# Reshaping a minibinder for a RapZ C-terminal domain protein

The target is a RapZ C-terminal domain-containing protein from Planctomycetota.

Target sequence: MDRPRRLTLMTFGFKYGSPNTNYYFDVSFLKNPAREAQWGLFASPDETMREWVLSQPLCQSFLDTAVPLIRLLLEADDDVRIGLGCNSGRHRSVIVANELARRLKDDNVCVRIVNREEVVQ

Starting binder: GDEADELEERIIRAAELAIIFYLQFENRFLDDYRRESRRYRGLRRRGRISRREIRDFNRRFRRQKRSFKLFIILFFAQLRRLLAELARLRRRQ

Predicted starting complex, target first:
């Protein structure tokens, strides 16, 4: 039995510079929940924010394209590291990374998310 | 019909995504790369940054460009399939 393939999704903000990963995706095209009245600039993602971001038609188009691409990358390499960025790296990239992990999880793929810009108190 | 209209909408959304990715690459990433390259060369002349740090920066840019190209290639393969299906649906009238 072959060892499980590893997928690391590293979220980051482009304004803080990119991490050292093999691949990168930019999701800044998604409408920014931090500009909506129901959430503040420093709000952590919650279920209503997650649903709002994921319901954007371009978000679904991105996920439909990105999932097959990531599966192909995992066929070619047993350790794939992907940087997933938006401007601040706190909302859109985190929400999209969690949904990618959910869609890509299976018995042969170990998915890990690293949220680089998450504030820990 | 409704099936062809729905497929057409999916094609438009996919094309919008490709355009957005291309514009993001042109408008943000290349400008950031040019600015940071000039800054790193200046730091190197003053002995403030190593050749290895410059190589690591250039490697990250190359990988980001590669990721963008791979996404676009797969996107166009998918778009071609959807356009062929739309043509089939339209011929049935």
């Amino acid at each position: 039995m072959d060892r499980p393939r590893r997928l690391t999704l590293m979220t980051f903000g482009f304004k803080y510079g990119s991490p050292n990963t093999n691949y990168y995706f930019d999701v800044s095209f998604l409408k920014n929940p931090a500009r909506e009245a129901q959430w503040g600039l420093f709000a952590s993602p919650d279920e209503t924010m997650r649903e709002w971001v994921l319901s954007q038609p371009l978000c679904q188009s991105f996920l439909d394209t990105a999932v097959p691409l990531i599966r192909l990358l995992l066929e070619a390499d047993d350790d794939v590291r992907i940087g997933l960025g938006c401007n601040s790296g706190r909302h859109r990239s985190v929400i999209v990374a969690n949904e990618l992990a959910r869609r890509l999880k299976d018995d042969n793929v170990c998915v890990r998310i690293v949220n680089r810009e998450e504030v820990v108190q | 019909g409704d099936e062809a209209d729905e497929l057409e909408e999916r094609i438009i959304r996919a094309a919008e995504l490709a355009i957005i990715f291309y514009l993001q690459f042109e408008n943000r990433f290349l400008d950031d790369y040019r600015r940071e390259s000039r800054r790193y060369r200046g730091l190197r002349r003053r002995g403030r940054i190593s050749r290895r740090e410059i190589r690591d920066f250039n490697r990250r840019f190359r990988r980001q460009k590669r990721s963008f190209k791979l996404f676009i290639i797969l996107f166009f393969a998918q778009l071609r399939r959807l356009l062929a299906e739309l043509a089939r649906l339209r011929r049935r009238q």

All structures and effects on binding are computed estimates, untested by experiment.

## The nonpolar faces of the two helices

Incorporating L17N/Q24Y into the starting binder, our first reference, is predicted to reduce affinity sharply. On helix 1, binder L17 lies against target F29, S61 and F62, while Q24 meets target D26. The candidate has no reliable modeled placement. Polar asparagine plausibly suits the two phenylalanines poorly, though either mutation could be responsible.

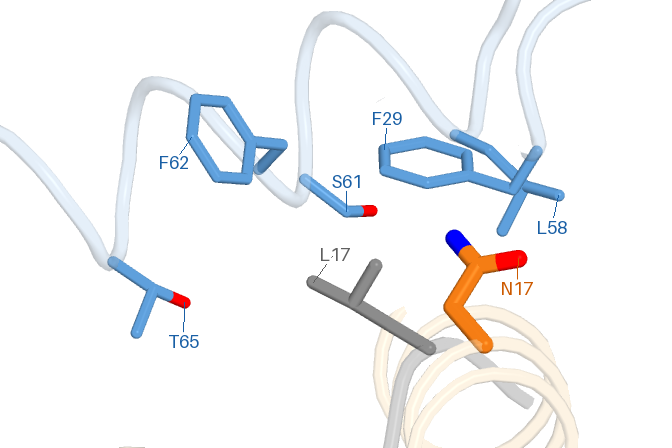
L17N laid onto the reference pose near target F29, S61 and F62, with the old side chain gray, the new orange and target residues blue. These views use one predicted model apiece and draw its polar contacts as dashes; the text counts only contacts that most of the models share.

E16D/L74K on the target: probable impairment. Binder E16 only grazes target L58, whereas L74, on helix 2, rests on target L69. The new binding geometry is uncertain, but putting a charge against leucine seems the likelier cost.

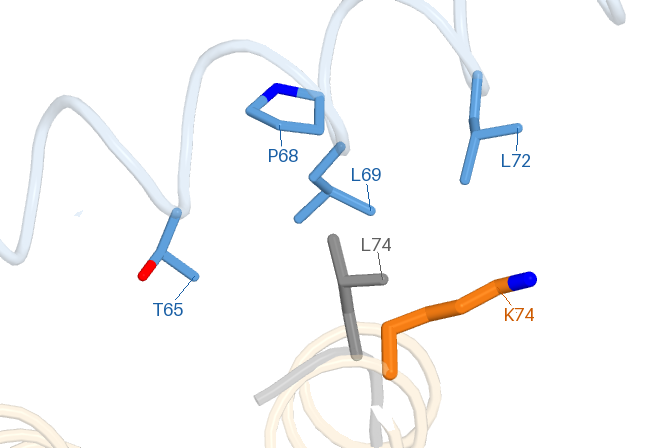
L74K near target P68, L69 and L72.

## Helix 2 along the target's strand

Next comes Q24K/S67V. Predicted outcome: little change in affinity, so the reference stays. Binder position 24 lets go of target D26, while V67 keeps serine's contact with target Y23 and adds L73. Hydrogen bonds appear to target Y24 and T65, and one to N20 disappears. Gains and losses may cancel.

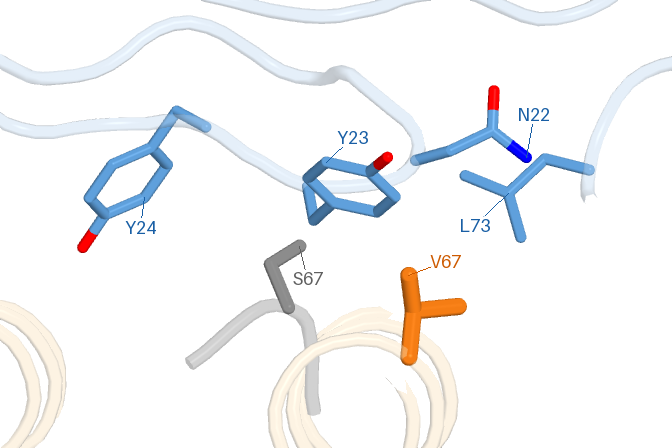
S67V near target Y23 and L73.

R28P/R63M likely makes a much looser binder than the reference. Binder R28 originally touches target F14, and R63 hydrogen-bonds to target N20; the candidate cannot be placed with confidence. Proline, which lacks the backbone NH that helices rely on, may disrupt helix 1.

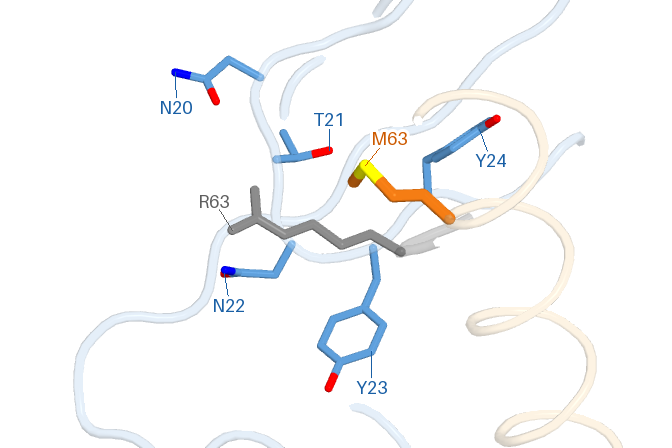
R63M near target N20, N22 and Y24.

Our model estimates that R63A boosts binding. The binder gives up the hydrogen bond to target N20, and alanine settles against target Y24. Farther along, binder L74 reaches target L72, and Q78 bonds to the backbone of target D64. A small side chain may let helix 2 seat better. This candidate becomes the reference.

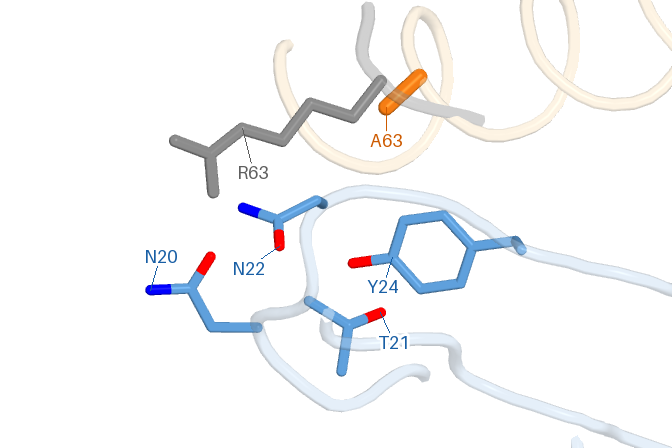
R63A near target N20 and Y24.

## The early turns of helix 1

Incorporating A4V/R13T is expected to boost affinity, and both mutations carry forward. Binder position 4 makes no lasting target contact either way. Neither does R13 in this reference, but T13 nestles against target P57 and L58. That points to threonine's compact branch, although the mutations are not tested separately.

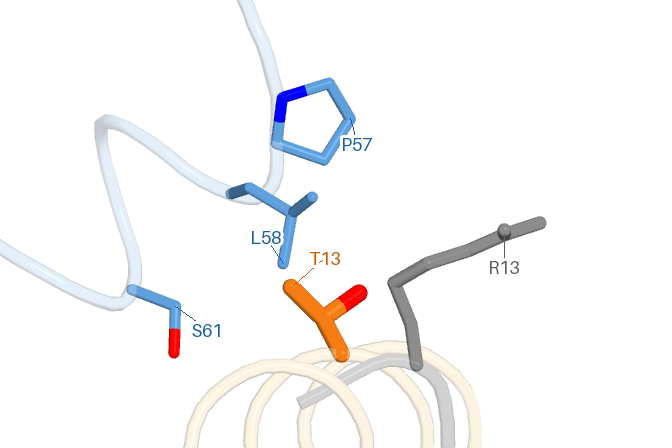
R13T near target P57 and L58, with the old binder laid onto the new pose.

T13G on the target: probable severe impairment. Glycine loses the packing against target P57 and L58 and merely brushes S61. This single mutation supports a role for the threonine side chain, though glycine's flexibility may also weaken the helix.

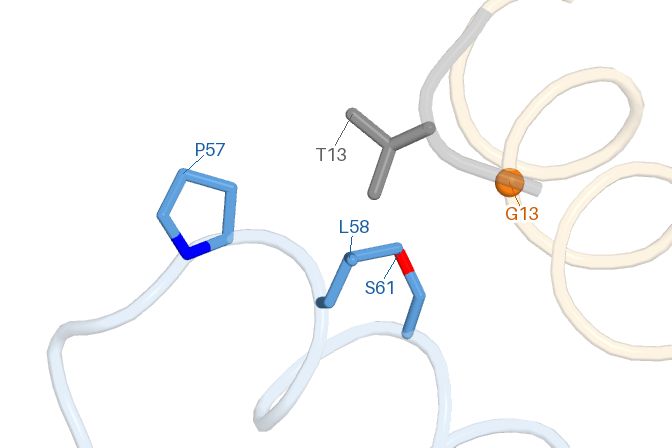
T13G near target P57, L58 and S61.

## Around the aromatic center

The next candidate carries Q64S/Q78K. Predicted outcome: loss of affinity. Binder Q64 hydrogen-bonds to the backbone of target T21 and leans on target Y24; serine keeps only the latter contact, presumably for lack of reach. Binder position 78 just skims the target with either residue, making the lost bond the likelier explanation.

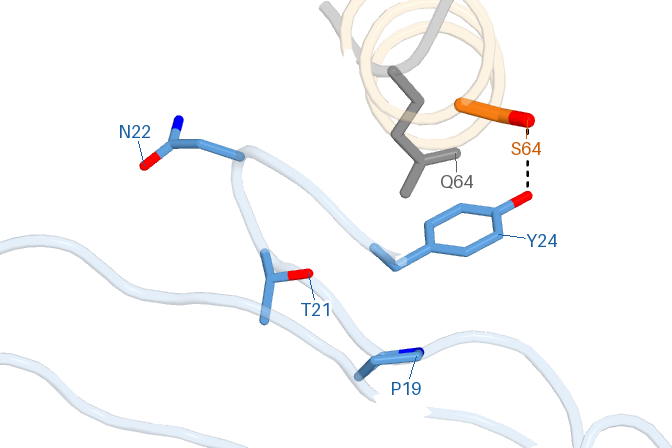
Q64S near target T21 and Y24.

L17I/F71M likely yields a looser binder. Binder I17 retains target F29 and S61 but exchanges F62 for L58. Binder M71 retains target F25 and L69, loses Y23, and adds F62, T65 and A66. Touching more residues need not mean fitting better: leucine's shape or phenylalanine's rigid ring may matter more.

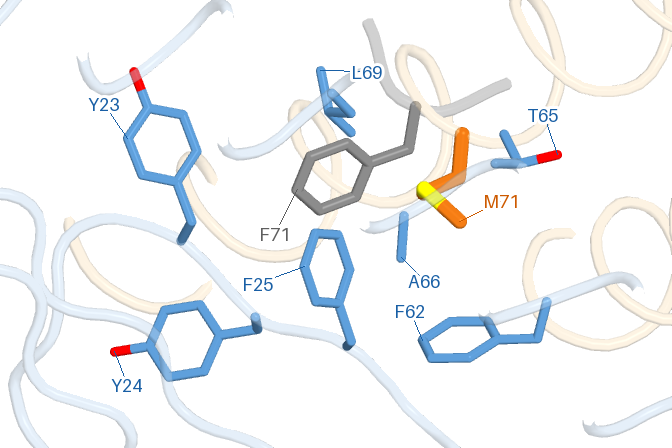
F71M near target Y23, F25, F62 and L69.

Our model estimates that F29V/F68D diminishes binding. Binder F29 and F68, one from each helix, both press against target Y24. Valine loses steady contact, and aspartate hardly reaches the ring. The tyrosine appears to prefer large nonpolar neighbors.

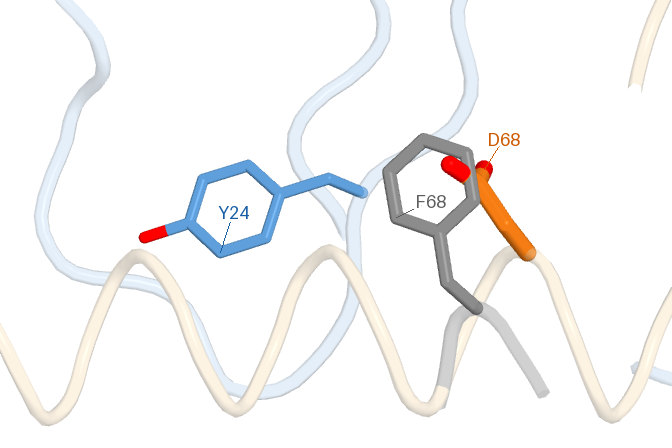
F68D beside target Y24.

Incorporating L17K/R60K is predicted to reduce affinity greatly. In the reference, binder L17 sits on target F29, S61 and F62, and R60 touches target N20. No dependable arrangement emerges for the candidate. Since R60K preserves charge, suspicion falls on lysine entering the aromatic patch, echoing the candidate with L17N.

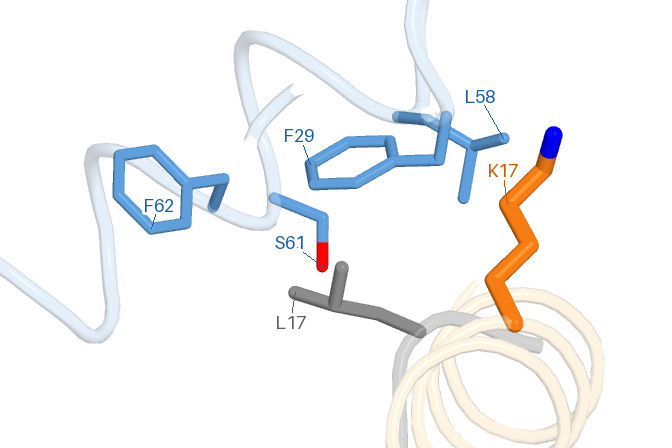
L17K laid onto the reference pose near target F29, L58 and F62.

S67E/F71M on the target: probable impairment. Binder E67 touches target Y23 as serine does, M71 again trades target Y23 for F62, T65 and A66, and binder R60 leaves target N20. Both candidates containing F71M fall behind, suggesting that the ring matters, although glutamate near nonpolar residues could also hurt.

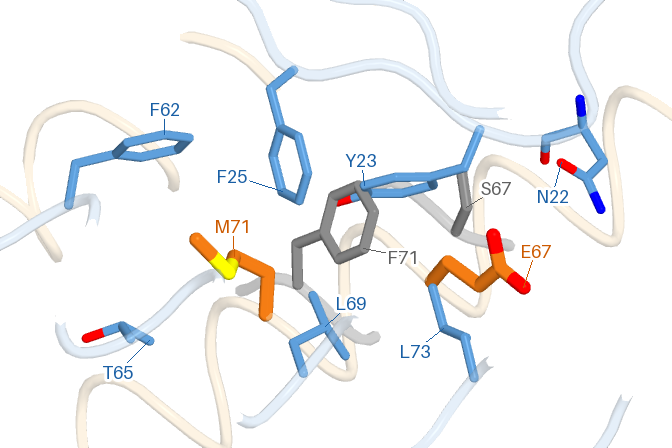
S67E/F71M near target Y23, F25, F62 and L69.

Now consider Q24Y/A63G. Predicted outcome: a large loss of affinity. Binder Q24 lies against target D26 and hydrogen-bonds to its backbone, while A63 touches target N22 in this reference. The candidate's own contacts cannot be assigned reliably. Tyrosine may forfeit the bond, and glycine may loosen helix 2.

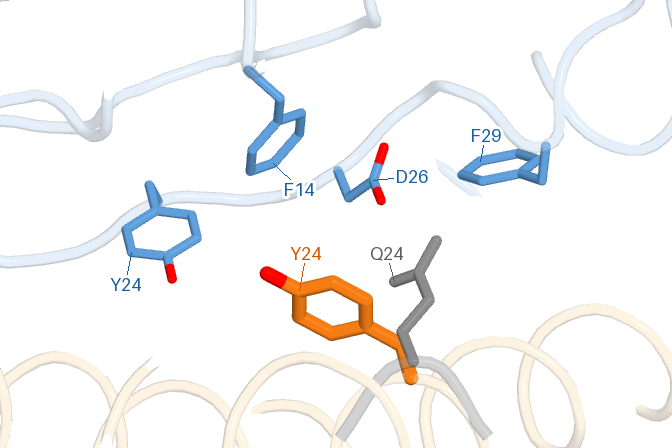
Q24Y near target F14, D26 and F29.

## Helix 2 against the target's helix

S67F likely leaves the binder neither tighter nor looser, and it is not kept. The ring extends beyond target Y23 to F25, L69 and L73. Binder Q64 gains a hydrogen bond to the backbone of target Y24, while R60 loses target N20. The contacts do not explain why broader packing brings no clear benefit.

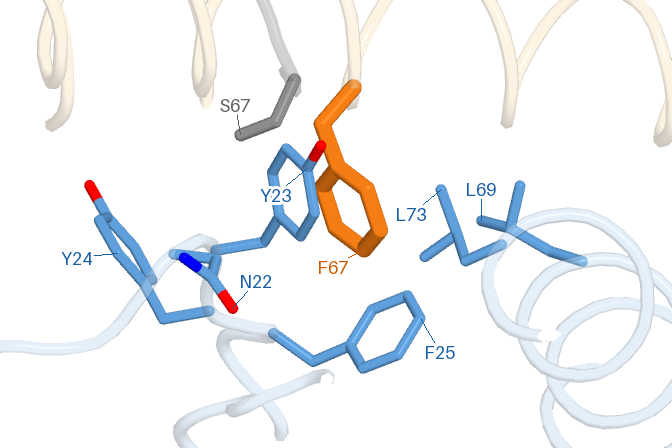
S67F near target Y23, F25, L69 and L73.

Our model estimates that N27R/F75L boosts binding, making this the new reference. Binder position 27 has no persistent target contact before or after, and leucine at 75 rests on target T65 just as phenylalanine does. The contacts leave this gain unexplained.

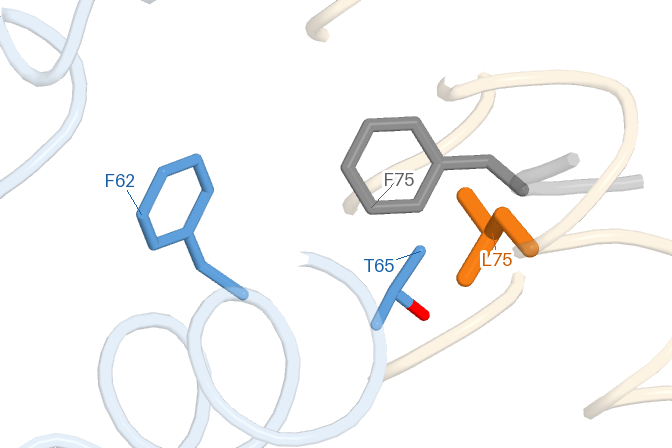
F75L near target F62 and T65.

Incorporating L70Y is not expected to alter affinity appreciably, so leucine stays. Tyrosine keeps target Y23 and L69 and adds L73, while binder R60 picks up target S18. Binder position 70 seems to tolerate a ring without needing one.

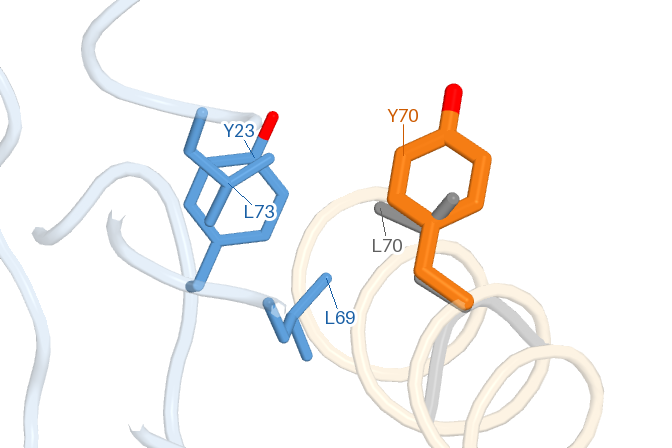
L70Y near target Y23, L69 and L73.

R59S/S67F on the target: probable improvement, and the pair joins the reference. Binder S59 drops arginine's hydrogen bond to target N20. F67 gives up serine's bond to the backbone of target Y24 but spreads across target Y23, Y24, F25, L69 and L73. Binder Q64 now bonds to that backbone and F21 reaches target F25, while R66 loses target N22 and Y23, and L70 loses target Y23.

Because S67F alone is neutral on an earlier reference, the gain could come from R59S, from the combination, or from the intervening N27R/F75L background. As with R63A, releasing target N20 may help helix 2 settle.

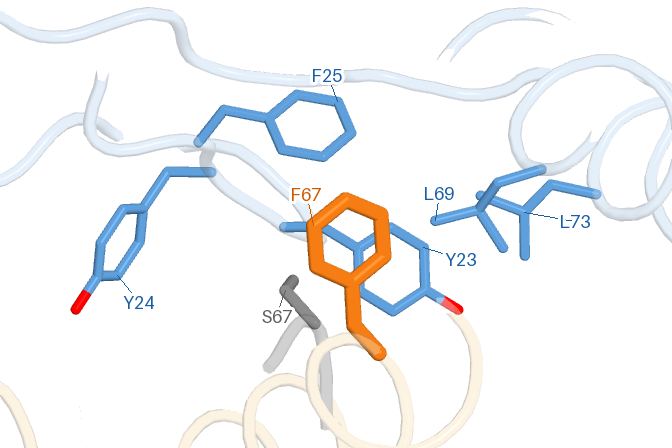
S67F near target Y23, Y24, F25, L69 and L73.

Next comes F71H/L75F. Predicted outcome: loss of affinity. Binder H71 keeps target F25, F62, T65 and L69 and adds a hydrogen bond to T65, but loses A66. Binder F21 slips off target F25, and position 75 stays on target T65. The new bond may not repay the cost of burying a polar ring, though undoing F75L could also contribute.

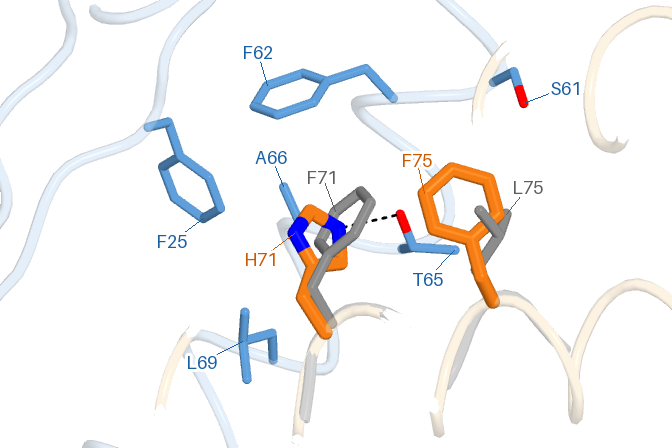
F71H/L75F near target F25, F62, T65 and L69.

## The interface as a whole

The best design carries A4V/R13T/N27R/R59S/R63A/S67F/F75L. It is predicted to bind far better than the start, with a confidently modeled interface.

Final binder: GDEVDELEERIITAAELAIIFYLQFERRFLDDYRRESRRYRGLRRRGRISRREIRDFNSRFRAQKRFFKLFIILLFAQLRRLLAELARLRRRQ

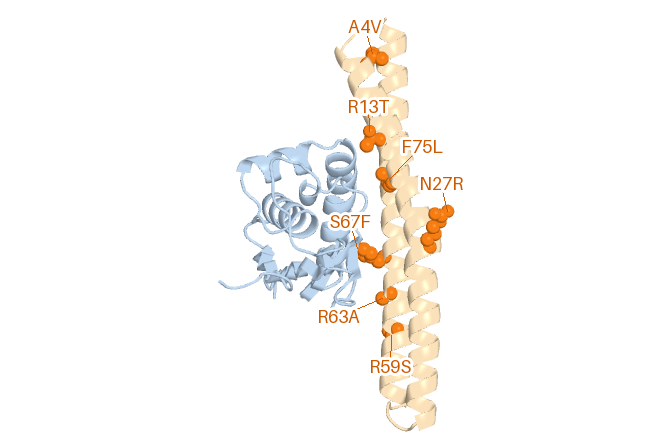
The final complex, with the target pale blue, the binder pale orange and side chains that differ from the start as orange spheres.

The predictions favor a nonpolar face spanning both binder helices. On helix 1, that means a compact T13 against target P57 and L58, with L17, I20 and F21 covering the patch around target F29, L58 and F62. On helix 2, aromatic F67 and F71 share target F25 and L69, flanked by leucines at 70, 74 and 75.

Among polar contacts, they favor binder glutamines at 24 and 64, long enough to reach the backbone of target D26 and Y24. In the final model, binder R10 and R28 also form salt bridges with target D64 and D26, respectively. Small residues at binder 59 and 63 appear preferable to arginines bonded to target N20.

The predictions disfavor glycine at binder 13. With less certainty, since these mutations come in pairs, they also argue against polar or charged residues at binder 17, 68, 71 and 74, methionine at 71, tyrosine at 24, a smaller residue at 29 or 64, and proline or glycine elsewhere in the helices.